Student: The target is a MoaD/ThiS family protein from Caldilineaceae, possibly just one domain of it: MQIPVRLSAALAQISGTPRLQVTVSDGATVADVIEALTALHPDLASRLQRAVPMVAGRHAAPGDRVNDGEEVAFLLPVAGGAR

The starting binder is a nanobody, numbered sequentially along its chain: QVQLQQSGGGLVQAGGSLRLSCAASGRTSSIYALGWFRQAPGKEREFVGGIVLSKDIKTYADSVRGRFTISRDDAKATVYLQMNSLKPEDTAVYYCATNDVSNRGKIPLKYEIWGQGTQVTVSS

The predicted pose of the binder on its target:
């Protein structure tokens, strides 16, 4: 199944692209998508550990299943602490 | 201990197809993931697509979605990049590279092993 992945602007600047397409087997989870992104984009690894995965506009856990064609987004937490 | 040998590049007309090969030798069982990159003259190297071998998870840059496909032949320790519907914008030197997990028992922080590169030229 095909999973569109959207990266927040900060992640996209590191990866060089705001969007990726991930192909996974049936029964795959958000954790499998994170593993693929981490393995194939090692420069994202530390930030992805802190990123919030979103599926269908809602917070997702790593164990949550992904569905064909359903976008998984990765957002960084709000960086408003040092203003 | 791992070497990557590339083949399959060349000149093709727009709309055509090519298949690139990346054959691994040495300690190939330590290969966790393999990425394809390309670099056009005067541009930064960009990720094209890759595969996490243990789970057969494939990832593609959006610019090549639906046109490029990664496959593998485990008996030959070879990963392929099938490139269809080629455009002049796909003209670049293509590289395969790998992440080797034997290094730390965790996901590598960078690609350390690179193939020699192969030129792909798409003429209009």
């Amino acid at each position: 199944m095909q999973i569109p992945v959207r990266l927040s602007a900060a992640l996209a600047q590191i990866s060089g692209t705001p969007r990726l397409q991930v192909t996974v087997s049936d029964g795959a989870t958000v954790a499998d998508v994170i593993e693929a992104l981490t393995a194939l984009h090692p420069d994202l690894a530390s930030r992805l550990q802190r990123a919030v995965p979103m599926v269908a506009g809602r917070h997702a856990a790593p164990g949550d299943r992904v569905n064909d064609g359903e976008e998984v987004a990765f957002l960084l937490p709000v960086a408003g602490g040092a203003r | 201990q791992v070497q990557l040998q590339q083949s399959g590049g060349g000149l093709v007309q727009a709309g055509g197809s090519l298949r690139l090969s990346c054959a691994a030798s040495g300690r190939t069982s330590s290969i966790y993931a393999l990425g394809w990159f390309r670099q056009a003259p005067g541009k930064e190297r960009e990720f094209v697509g890759g595969i996490v071998l243990s789970k057969d998870i494939k990832t593609y840059a959006d610019s090549v979605r639906g046109r490029f496909t990664i496959s593998r032949d485990d008996a030959k320790a070879t990963v392929y990049l099938q490139m269809n519907s080629l455009k002049p914008e796909d003209t670049a030197v293509y590289y395969c590279a790998t992440n080797d997990v034997s290094n730390r028992g965790k996901i590598p922080l960078k690609y350390e092993i690179w193939g020699q590169g192969t030129q792909v030229t798409v003429s209009s």

How does it sit?

Tutor: All structures and outcomes here are computed, and none is measured. The nanobody's Lys58 and Tyr60 pair backbone to backbone with Thr23 and Gln21 on a target strand. Its Phe47, Val52, Ile57 and Thr59 cover a hydrophobic patch between that strand and a helix, made of target Leu20, Val22, Val24, Ala36 and Leu40. Along the helix, binder Lys55 forms salt bridges with Asp32 and Glu35, while binder Tyr32, Asn99 and Tyr111 add hydrogen bonds. This design is the current lead.

Student: The first candidate changes Val52 to Ile, Thr59 to Lys and Tyr111 to Phe. What do the old residues touch?

Tutor: In CDR2, Val52 rests on target Ala36 and Leu40, and Thr59 on Leu20 and Val22. Tyr111, in CDR3, lies against target Leu40 and hydrogen-bonds to its backbone. Predicted affinity decreases sharply, and no reliable pose emerges. Lysine may bring charge into a greasy patch, and phenylalanine lacks a hydroxyl for that bond.

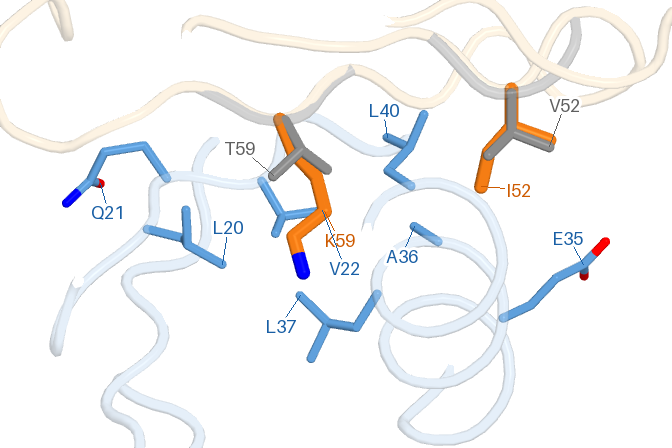
Thr59 to Lys and Val52 to Ile, overlaid on the earlier pose near target Leu20, Val22, Ala36 and Leu40, with old side chains gray, new ones orange and the target blue. Each close-up shows one of several predicted models, with close polar atoms joined by dashes; some don't hold up in repeat predictions, and the text doesn't count them.

Student: What about Leu34 to Asn, Ile107 to Ala and Tyr111 to Glu?

Tutor: Besides Tyr111's hold on target Leu40, Leu34 grazes that residue, and Ile107 has no stable contact. Predicted affinity decreases. Glu111 makes no lasting contact, and binder Val52 leaves target Ala36 and Leu40, though binder Ala33 gains Leu40. Losing the tyrosine's ring and hydrogen bond plausibly contributes.

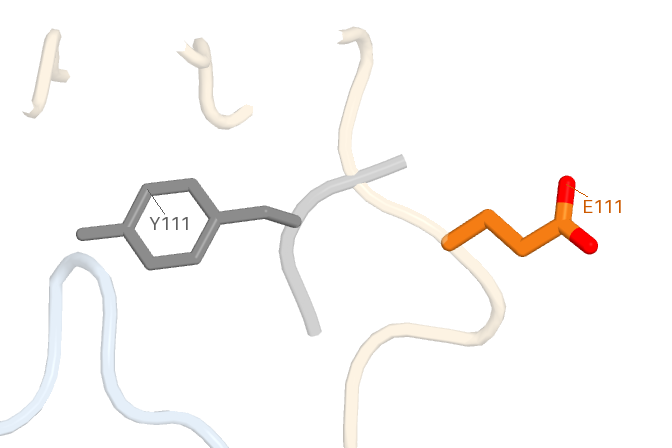
Tyr111 to Glu, with the old binder overlaid on the new pose and no target residue close enough to draw.

Student: And Ile51 to Phe, Ser54 to Arg and Pro108 to Gln?

Tutor: These only brush target Leu40, Glu35 and Pro42, respectively. There is a large decrease in predicted affinity, with no dependable pose. Such faint contacts don't explain it.

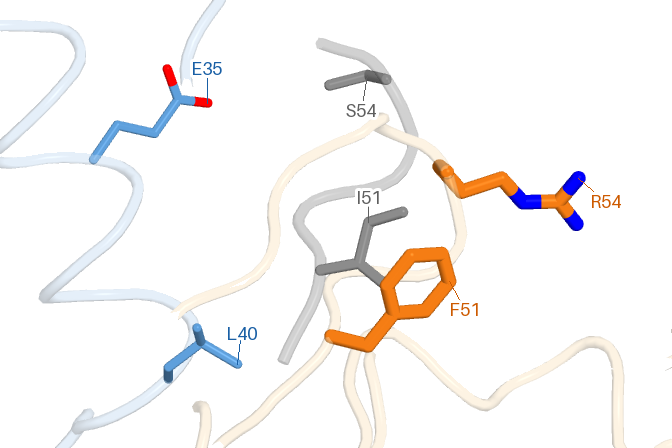
Ile51 to Phe and Ser54 to Arg, with target Glu35 and Leu40.

Student: Suppose we change Tyr32 to Trp, Leu34 to Met, Ile57 to Arg and Tyr111 to Trp.

Tutor: Tyr32, in CDR1, hydrogen-bonds to target Glu35 and leans on it and Ala39. Ile57 sits against target Val24, Asp32 and Ala36, and the other two meet Leu40. Predicted affinity decreases steeply, leaving the pose uncertain. Arginine may suit the largely nonpolar site at binder position 57 poorly, though any of these edits could matter.

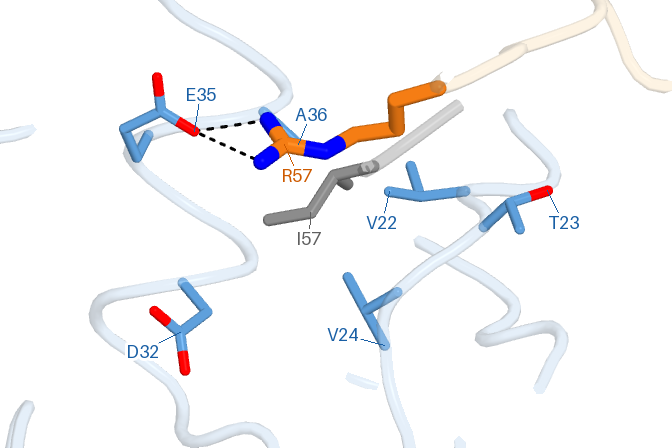
Ile57 to Arg, among target Val24, Asp32, Glu35 and Ala36.

Student: How about Tyr32 to Trp with Lys55 to Arg, Thr59 to Asn and Pro108 to Asn?

Tutor: Tyr32 and Lys55 engage the target's acidic helix, Thr59 covers target Leu20 and Val22, and Pro108 skims Pro42. Predicted affinity decreases greatly, and the binder finds no settled position. Arginine keeps the charge, so one suspect is polar Asn59 facing hydrophobic neighbours.

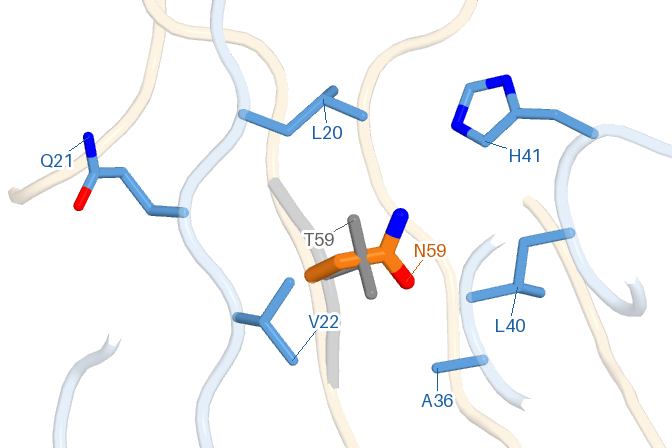
Thr59 to Asn, overlaid on the earlier pose near target Leu20, Val22 and Leu40.

Student: What happens with Tyr32 to Gly, Lys55 to Ser and Lys58 to Tyr?

Tutor: The first two bond to target Glu35, Lys55 also to Asp32, and Lys58 pairs with Thr23. Predicted affinity decreases. Gly32 and Ser55 lose hold of the target, probably being too short. Tyr58 keeps the pairing, which uses only backbone atoms. Binder Val52 gains target Ala39, while Phe47 loses target Leu40.

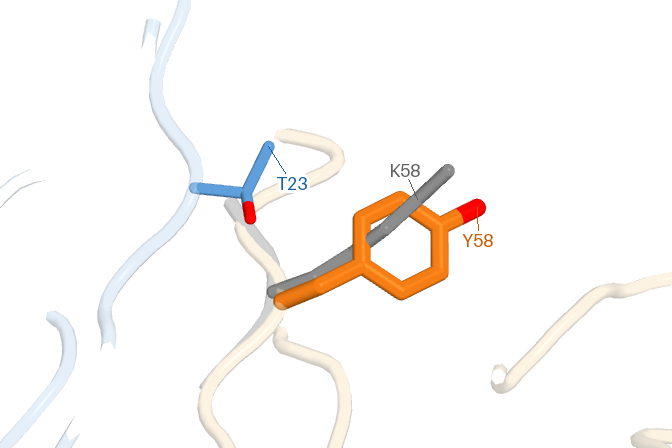
Lys58 to Tyr, beside target Thr23.

Student: Next is Ile51 to Thr, Ile57 to Leu and Lys110 to Asp.

Tutor: Ile57 is seated on target Val24, Asp32 and Ala36, whereas Ile51 and Lys110 hardly reach Leu40 and Pro42. The decrease in predicted affinity is large, with no trustworthy pose. Leucine is a mild swap, so the cause may lie with the other edits, but the contacts can't say.

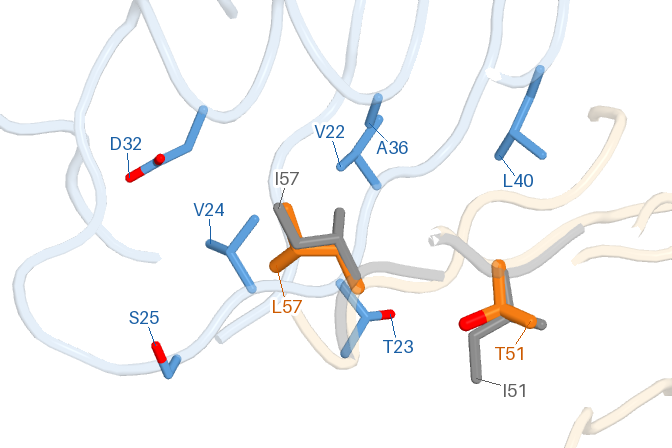
Ile57 to Leu and Ile51 to Thr, overlaid on the earlier pose near target Val24, Asp32, Ala36 and Leu40.

Student: And Tyr32 to His, Ala33 to Pro and Gly50 to Met?

Tutor: Tyr32 bonds to target Glu35, Ala33 brushes Ala39 and Leu40, and Gly50 just reaches Leu40. Predicted affinity decreases markedly, without a clear pose. Proline could distort CDR1, and methionine may not fit a glycine's space.

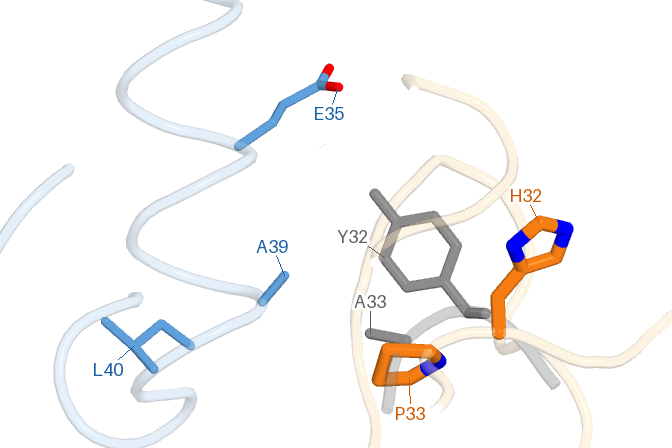
Tyr32 to His and Ala33 to Pro, with target Glu35, Ala39 and Leu40.

Student: What if Tyr32 to His comes with Ile57 to Gln and Lys110 to Leu?

Tutor: Tyr32 and Ile57 both lie against the target helix, and Lys110 is at the fringe by target Pro42. Predicted affinity again decreases sharply, with the placement unresolved. Histidine may fall short of target Glu35, and glutamine offers target Val24 a polar partner.

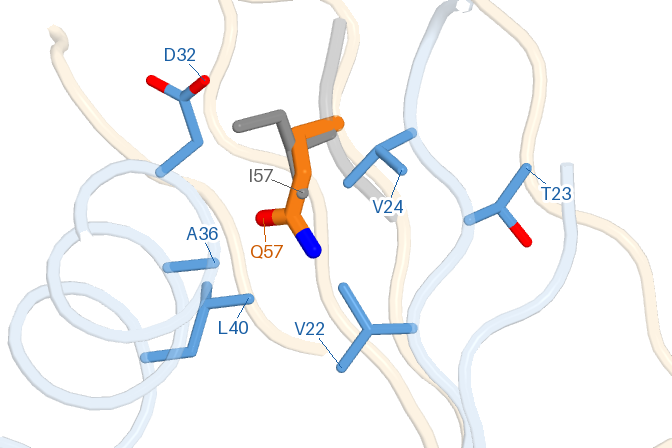
Ile57 to Gln, overlaid on the earlier pose near target Val24, Asp32 and Ala36.

Student: Consider Val52 to Ile, Lys106 to Arg, Ile107 to Ser and Pro108 to Gly.

Tutor: Val52 touches target Ala36 and Leu40. Of the CDR3 trio, only Pro108 even grazes the target. Predicted affinity decreases by a wide margin. Yet Ile52 adds target Glu35 and Ala39, and binder Leu109 and Tyr60 gain packing, although Ile57 loses target Asp32. The new CDR3 residues touch nothing steadily. The contacts don't account for this result; glycine may loosen the loop.

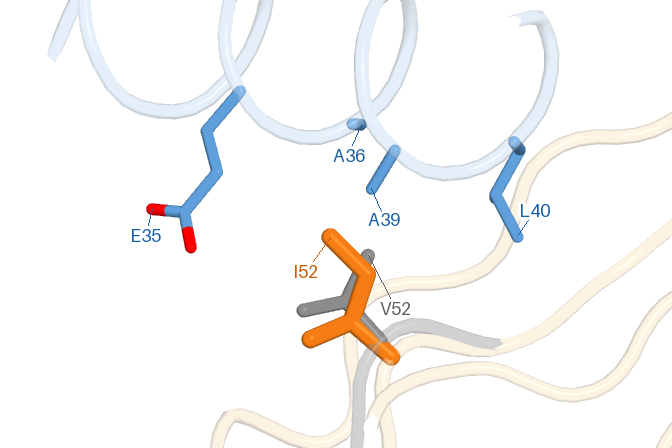
Val52 to Ile, against target Glu35, Ala36, Ala39 and Leu40.

Student: What of Ala33 to Met, Val52 to Phe, Lys58 to Tyr and Pro108 to Phe?

Tutor: Ala33 and Val52 face the target helix around Leu40, Lys58 pairs with target Thr23, and Pro108 skims Pro42. A large decrease in predicted affinity follows, and no convincing pose. Bulk at binder positions 33 and 52 may hold the helix away.

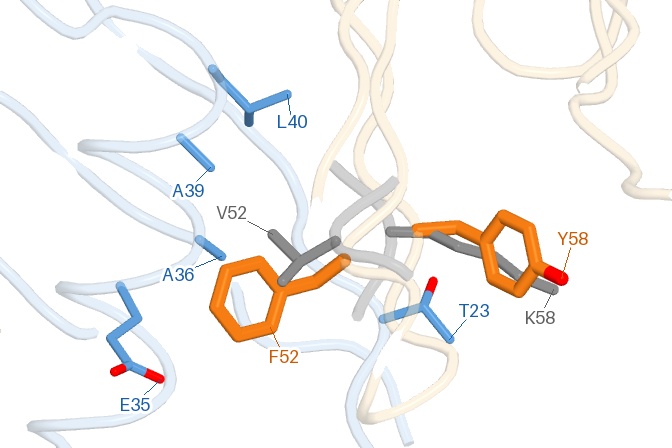
Val52 to Phe and Lys58 to Tyr, with target Thr23, Ala36 and Leu40.

Student: And Ile51 to Leu, Asn99 to Phe, Ile107 to Met and Leu109 to Trp?

Tutor: Asn99 hydrogen-bonds to the backbone of target Ala39. Ile51 brushes target Leu40, Leu109 brushes Pro42 and Asp43, and Ile107 stays clear. Predicted affinity decreases steeply. Trp109 now rests on target Pro42, but Phe99 merely grazes Ala39, and the other contacts are unchanged. The new packing may not repay the lost bond.

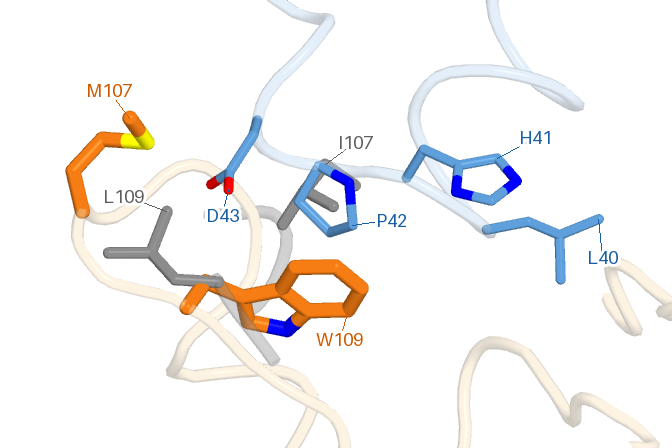
Leu109 to Trp and Ile107 to Met, with the old binder overlaid on the new pose near target Pro42 and Asp43.

Student: How do Ile51 to Leu, Ile57 to Gln, Ile107 to Asn and Leu109 to Met fare?

Tutor: Only Ile57 has substantial contacts, with target Val24, Asp32 and Ala36. Predicted affinity decreases greatly, and the pose is unreliable. Gln57 recurs, which suggests, without proving, that polarity is unwelcome there.

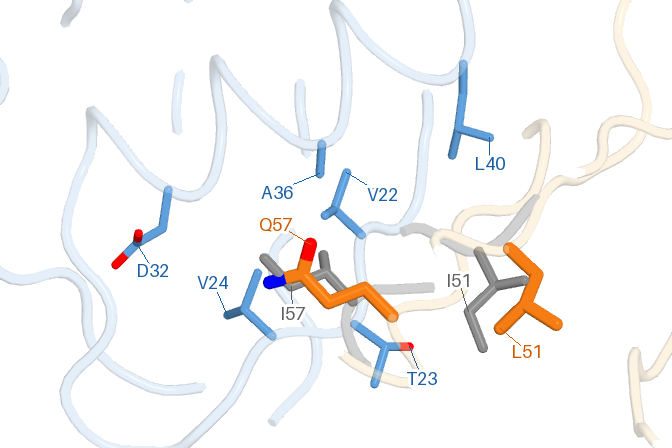
Ile57 to Gln and Ile51 to Leu, near target Val24, Ala36 and Leu40.

Student: Then Ile57 to Glu, Thr59 to Asp, Pro108 to Ile and Leu109 to Val?

Tutor: The first two cover the target's hydrophobic patch, and the others skim target Pro42. Predicted affinity decreases sharply, with no firm pose. Burying acids is costly, and target Asp32 may also repel Glu57.

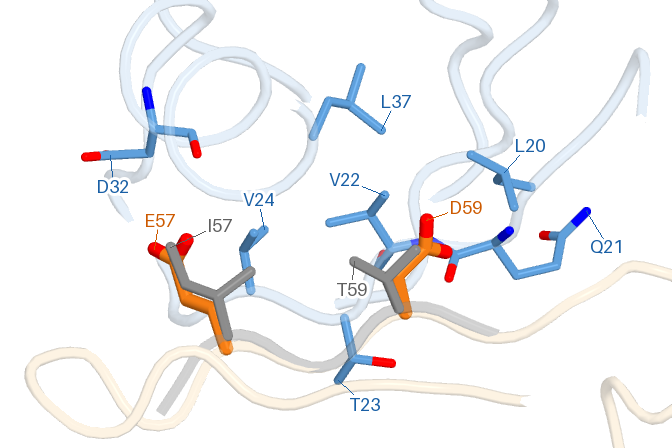
Thr59 to Asp and Ile57 to Glu, overlaid on the earlier pose near target Leu20, Val22, Val24 and Asp32.

Student: What about Ala33 to Asp, Ser54 to His, Ile57 to Phe and Tyr111 to Phe?

Tutor: Ala33 and Ser54 lightly touch the target helix, Ile57 spans helix and strand, and Tyr111 bonds to target Leu40. Predicted affinity shows a large decrease, and the docking is uncertain. Phe57 may be too bulky, Asp33 would face nonpolar surface, and Phe111 lacks the hydroxyl.

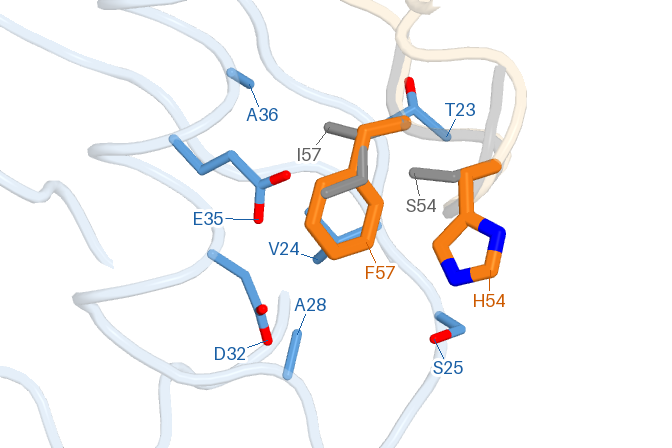
Ile57 to Phe and Ser54 to His, overlaid on the earlier pose near target Val24, Asp32, Glu35 and Ala36.

Student: And Ile57 to Leu, Lys58 to Gln and Thr59 to Val?

Tutor: These run alongside the target strand, with Ile57 on Val24, Asp32 and Ala36, Lys58 paired with Thr23, and Thr59 on Leu20 and Val22. Predicted affinity increases, and this becomes the current lead, carrying all three edits. Val59 keeps threonine's contacts and adds target Ala36 and Leu40. Leu57 trades target Asp32 for Glu35, and Gln58 adds packing against Thr23. Binder Tyr32, Phe47 and Val52 each give up some packing. Replacing threonine's hydroxyl with a methyl likely suits the greasy patch, though no edit is isolated.

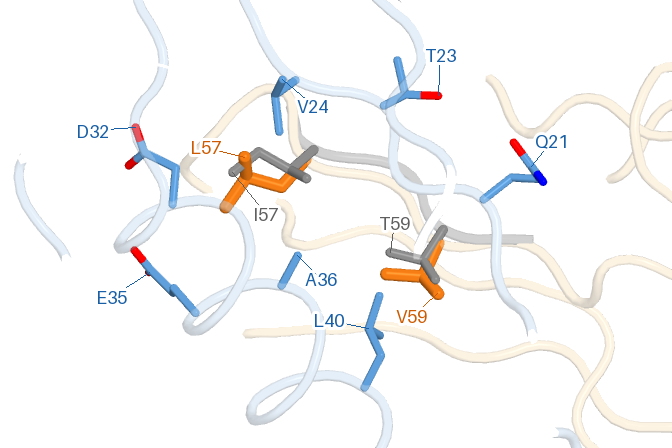
Thr59 to Val and Ile57 to Leu, with target Val24, Glu35, Ala36 and Leu40.

Student: From that lead, what about Asn99 to Asp, Leu109 to Arg and Tyr111 to Lys?

Tutor: Asn99 now only brushes target Ala39, Leu109 brushes Pro42, and Tyr111 still holds Leu40. Predicted affinity decreases steeply. Asp99 and Arg109 stay marginal, while Lys111 bonds to the backbone of target Ala39 instead. Binder Ala33 and Lys55 gain contacts, but Val52 and position 111 both lose target Leu40. Uncovering that leucine may be the cost.

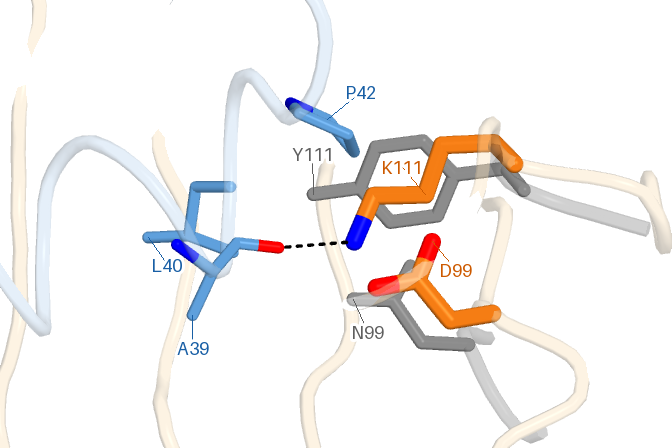
Tyr111 to Lys and Asn99 to Asp, with target Ala39, Leu40 and Pro42.

Student: And Leu34 to Trp, Ile51 to Trp, Asn99 to Met and Pro108 to Phe?

Tutor: Pro108 rests on target Pro42 in the current lead, and the others graze Leu40 or Ala39. The decrease in predicted affinity is large, with no credible pose. The tryptophans might crowd the nanobody's own fold.

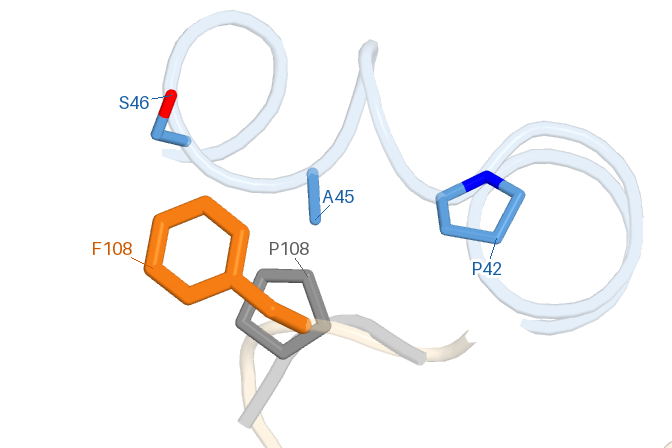
Pro108 to Phe, near target Pro42, Ala45 and Ser46.

Student: What happens with Tyr32 to Trp, Leu53 to Trp, Leu57 to Ile and Gln58 to Lys?

Tutor: Tyr32 bonds to target Glu35 and touches Ala39, while Leu53 has no stable contact. Leu57 meets target Val24, Glu35 and Ala36, and Gln58 lies along Thr23. Predicted affinity increases over the current lead, so all four edits are kept. Trp32 retains the bond and adds packing on target Glu35, perhaps through its broader ring. Ile57 and Lys58 recover their starting contacts, and Trp53 stays off the target. Binder Ala33 settles onto target Ala39 and Leu40, and Val52 trades Leu40 for Ala36. Trp32 also appears in two candidates with large predicted decreases, so context seems to matter.

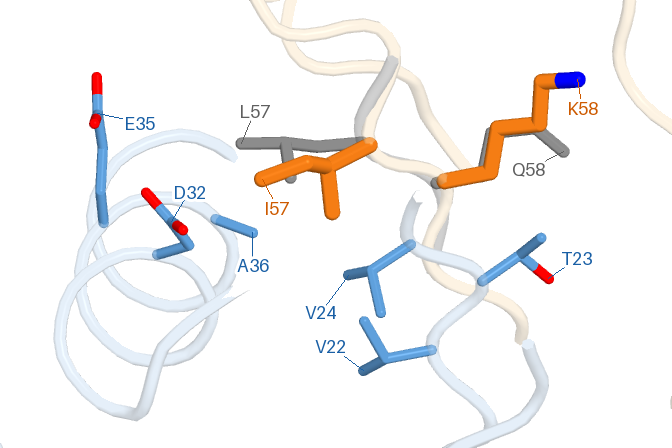
Leu57 to Ile and Gln58 to Lys, with target Thr23, Val24, Asp32 and Ala36.

Student: Which design is best overall?

Tutor: That one, with a confidently modelled interface and higher predicted affinity than the start. Its net edits are Tyr32 to Trp, Leu53 to Trp and Thr59 to Val: QVQLQQSGGGLVQAGGSLRLSCAASGRTSSIWALGWFRQAPGKEREFVGGIVWSKDIKVYADSVRGRFTISRDDAKATVYLQMNSLKPEDTAVYYCATNDVSNRGKIPLKYEIWGQGTQVTVSS

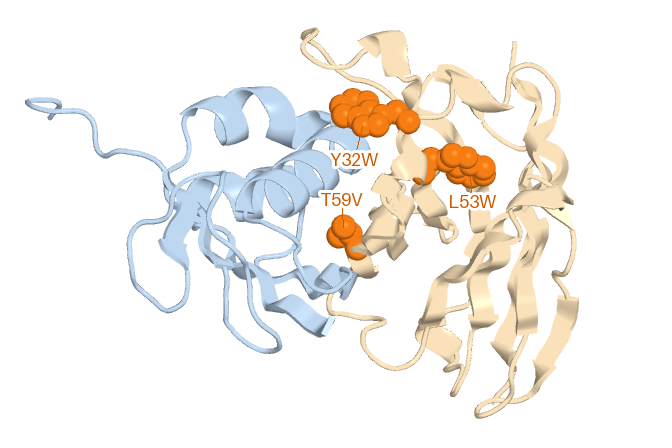
The final complex, with the target pale blue, the binder pale orange and side chains that differ from the start as orange spheres.

Student: So what does this target want from a binder?

Tutor: The predictions favor modest hydrophobic side chains between its strand and helix: Val59, Ile or Leu at 57, and Val52, alongside Phe47 and a small Ala33. Binder positions 58 and 60 pair with the strand through their backbones, and 58 accepts Lys or Gln.

Target Asp32 and Glu35 suit positive partners, Lys55 and, in the final model, Arg104, plus an aromatic hydrogen-bond donor at binder position 32. Near the helix's end, the predictions favor keeping Asn99 and Tyr111 for the backbone of target Ala39 and Leu40, with binder Ile107 and Leu109 covering the region around target Pro42 and Ala45.

Since edits come in groups, the cautions are inferences: avoid charged or amide side chains at binder positions 57 and 59, bulk at 33, 52 and 57, and replacing Tyr111.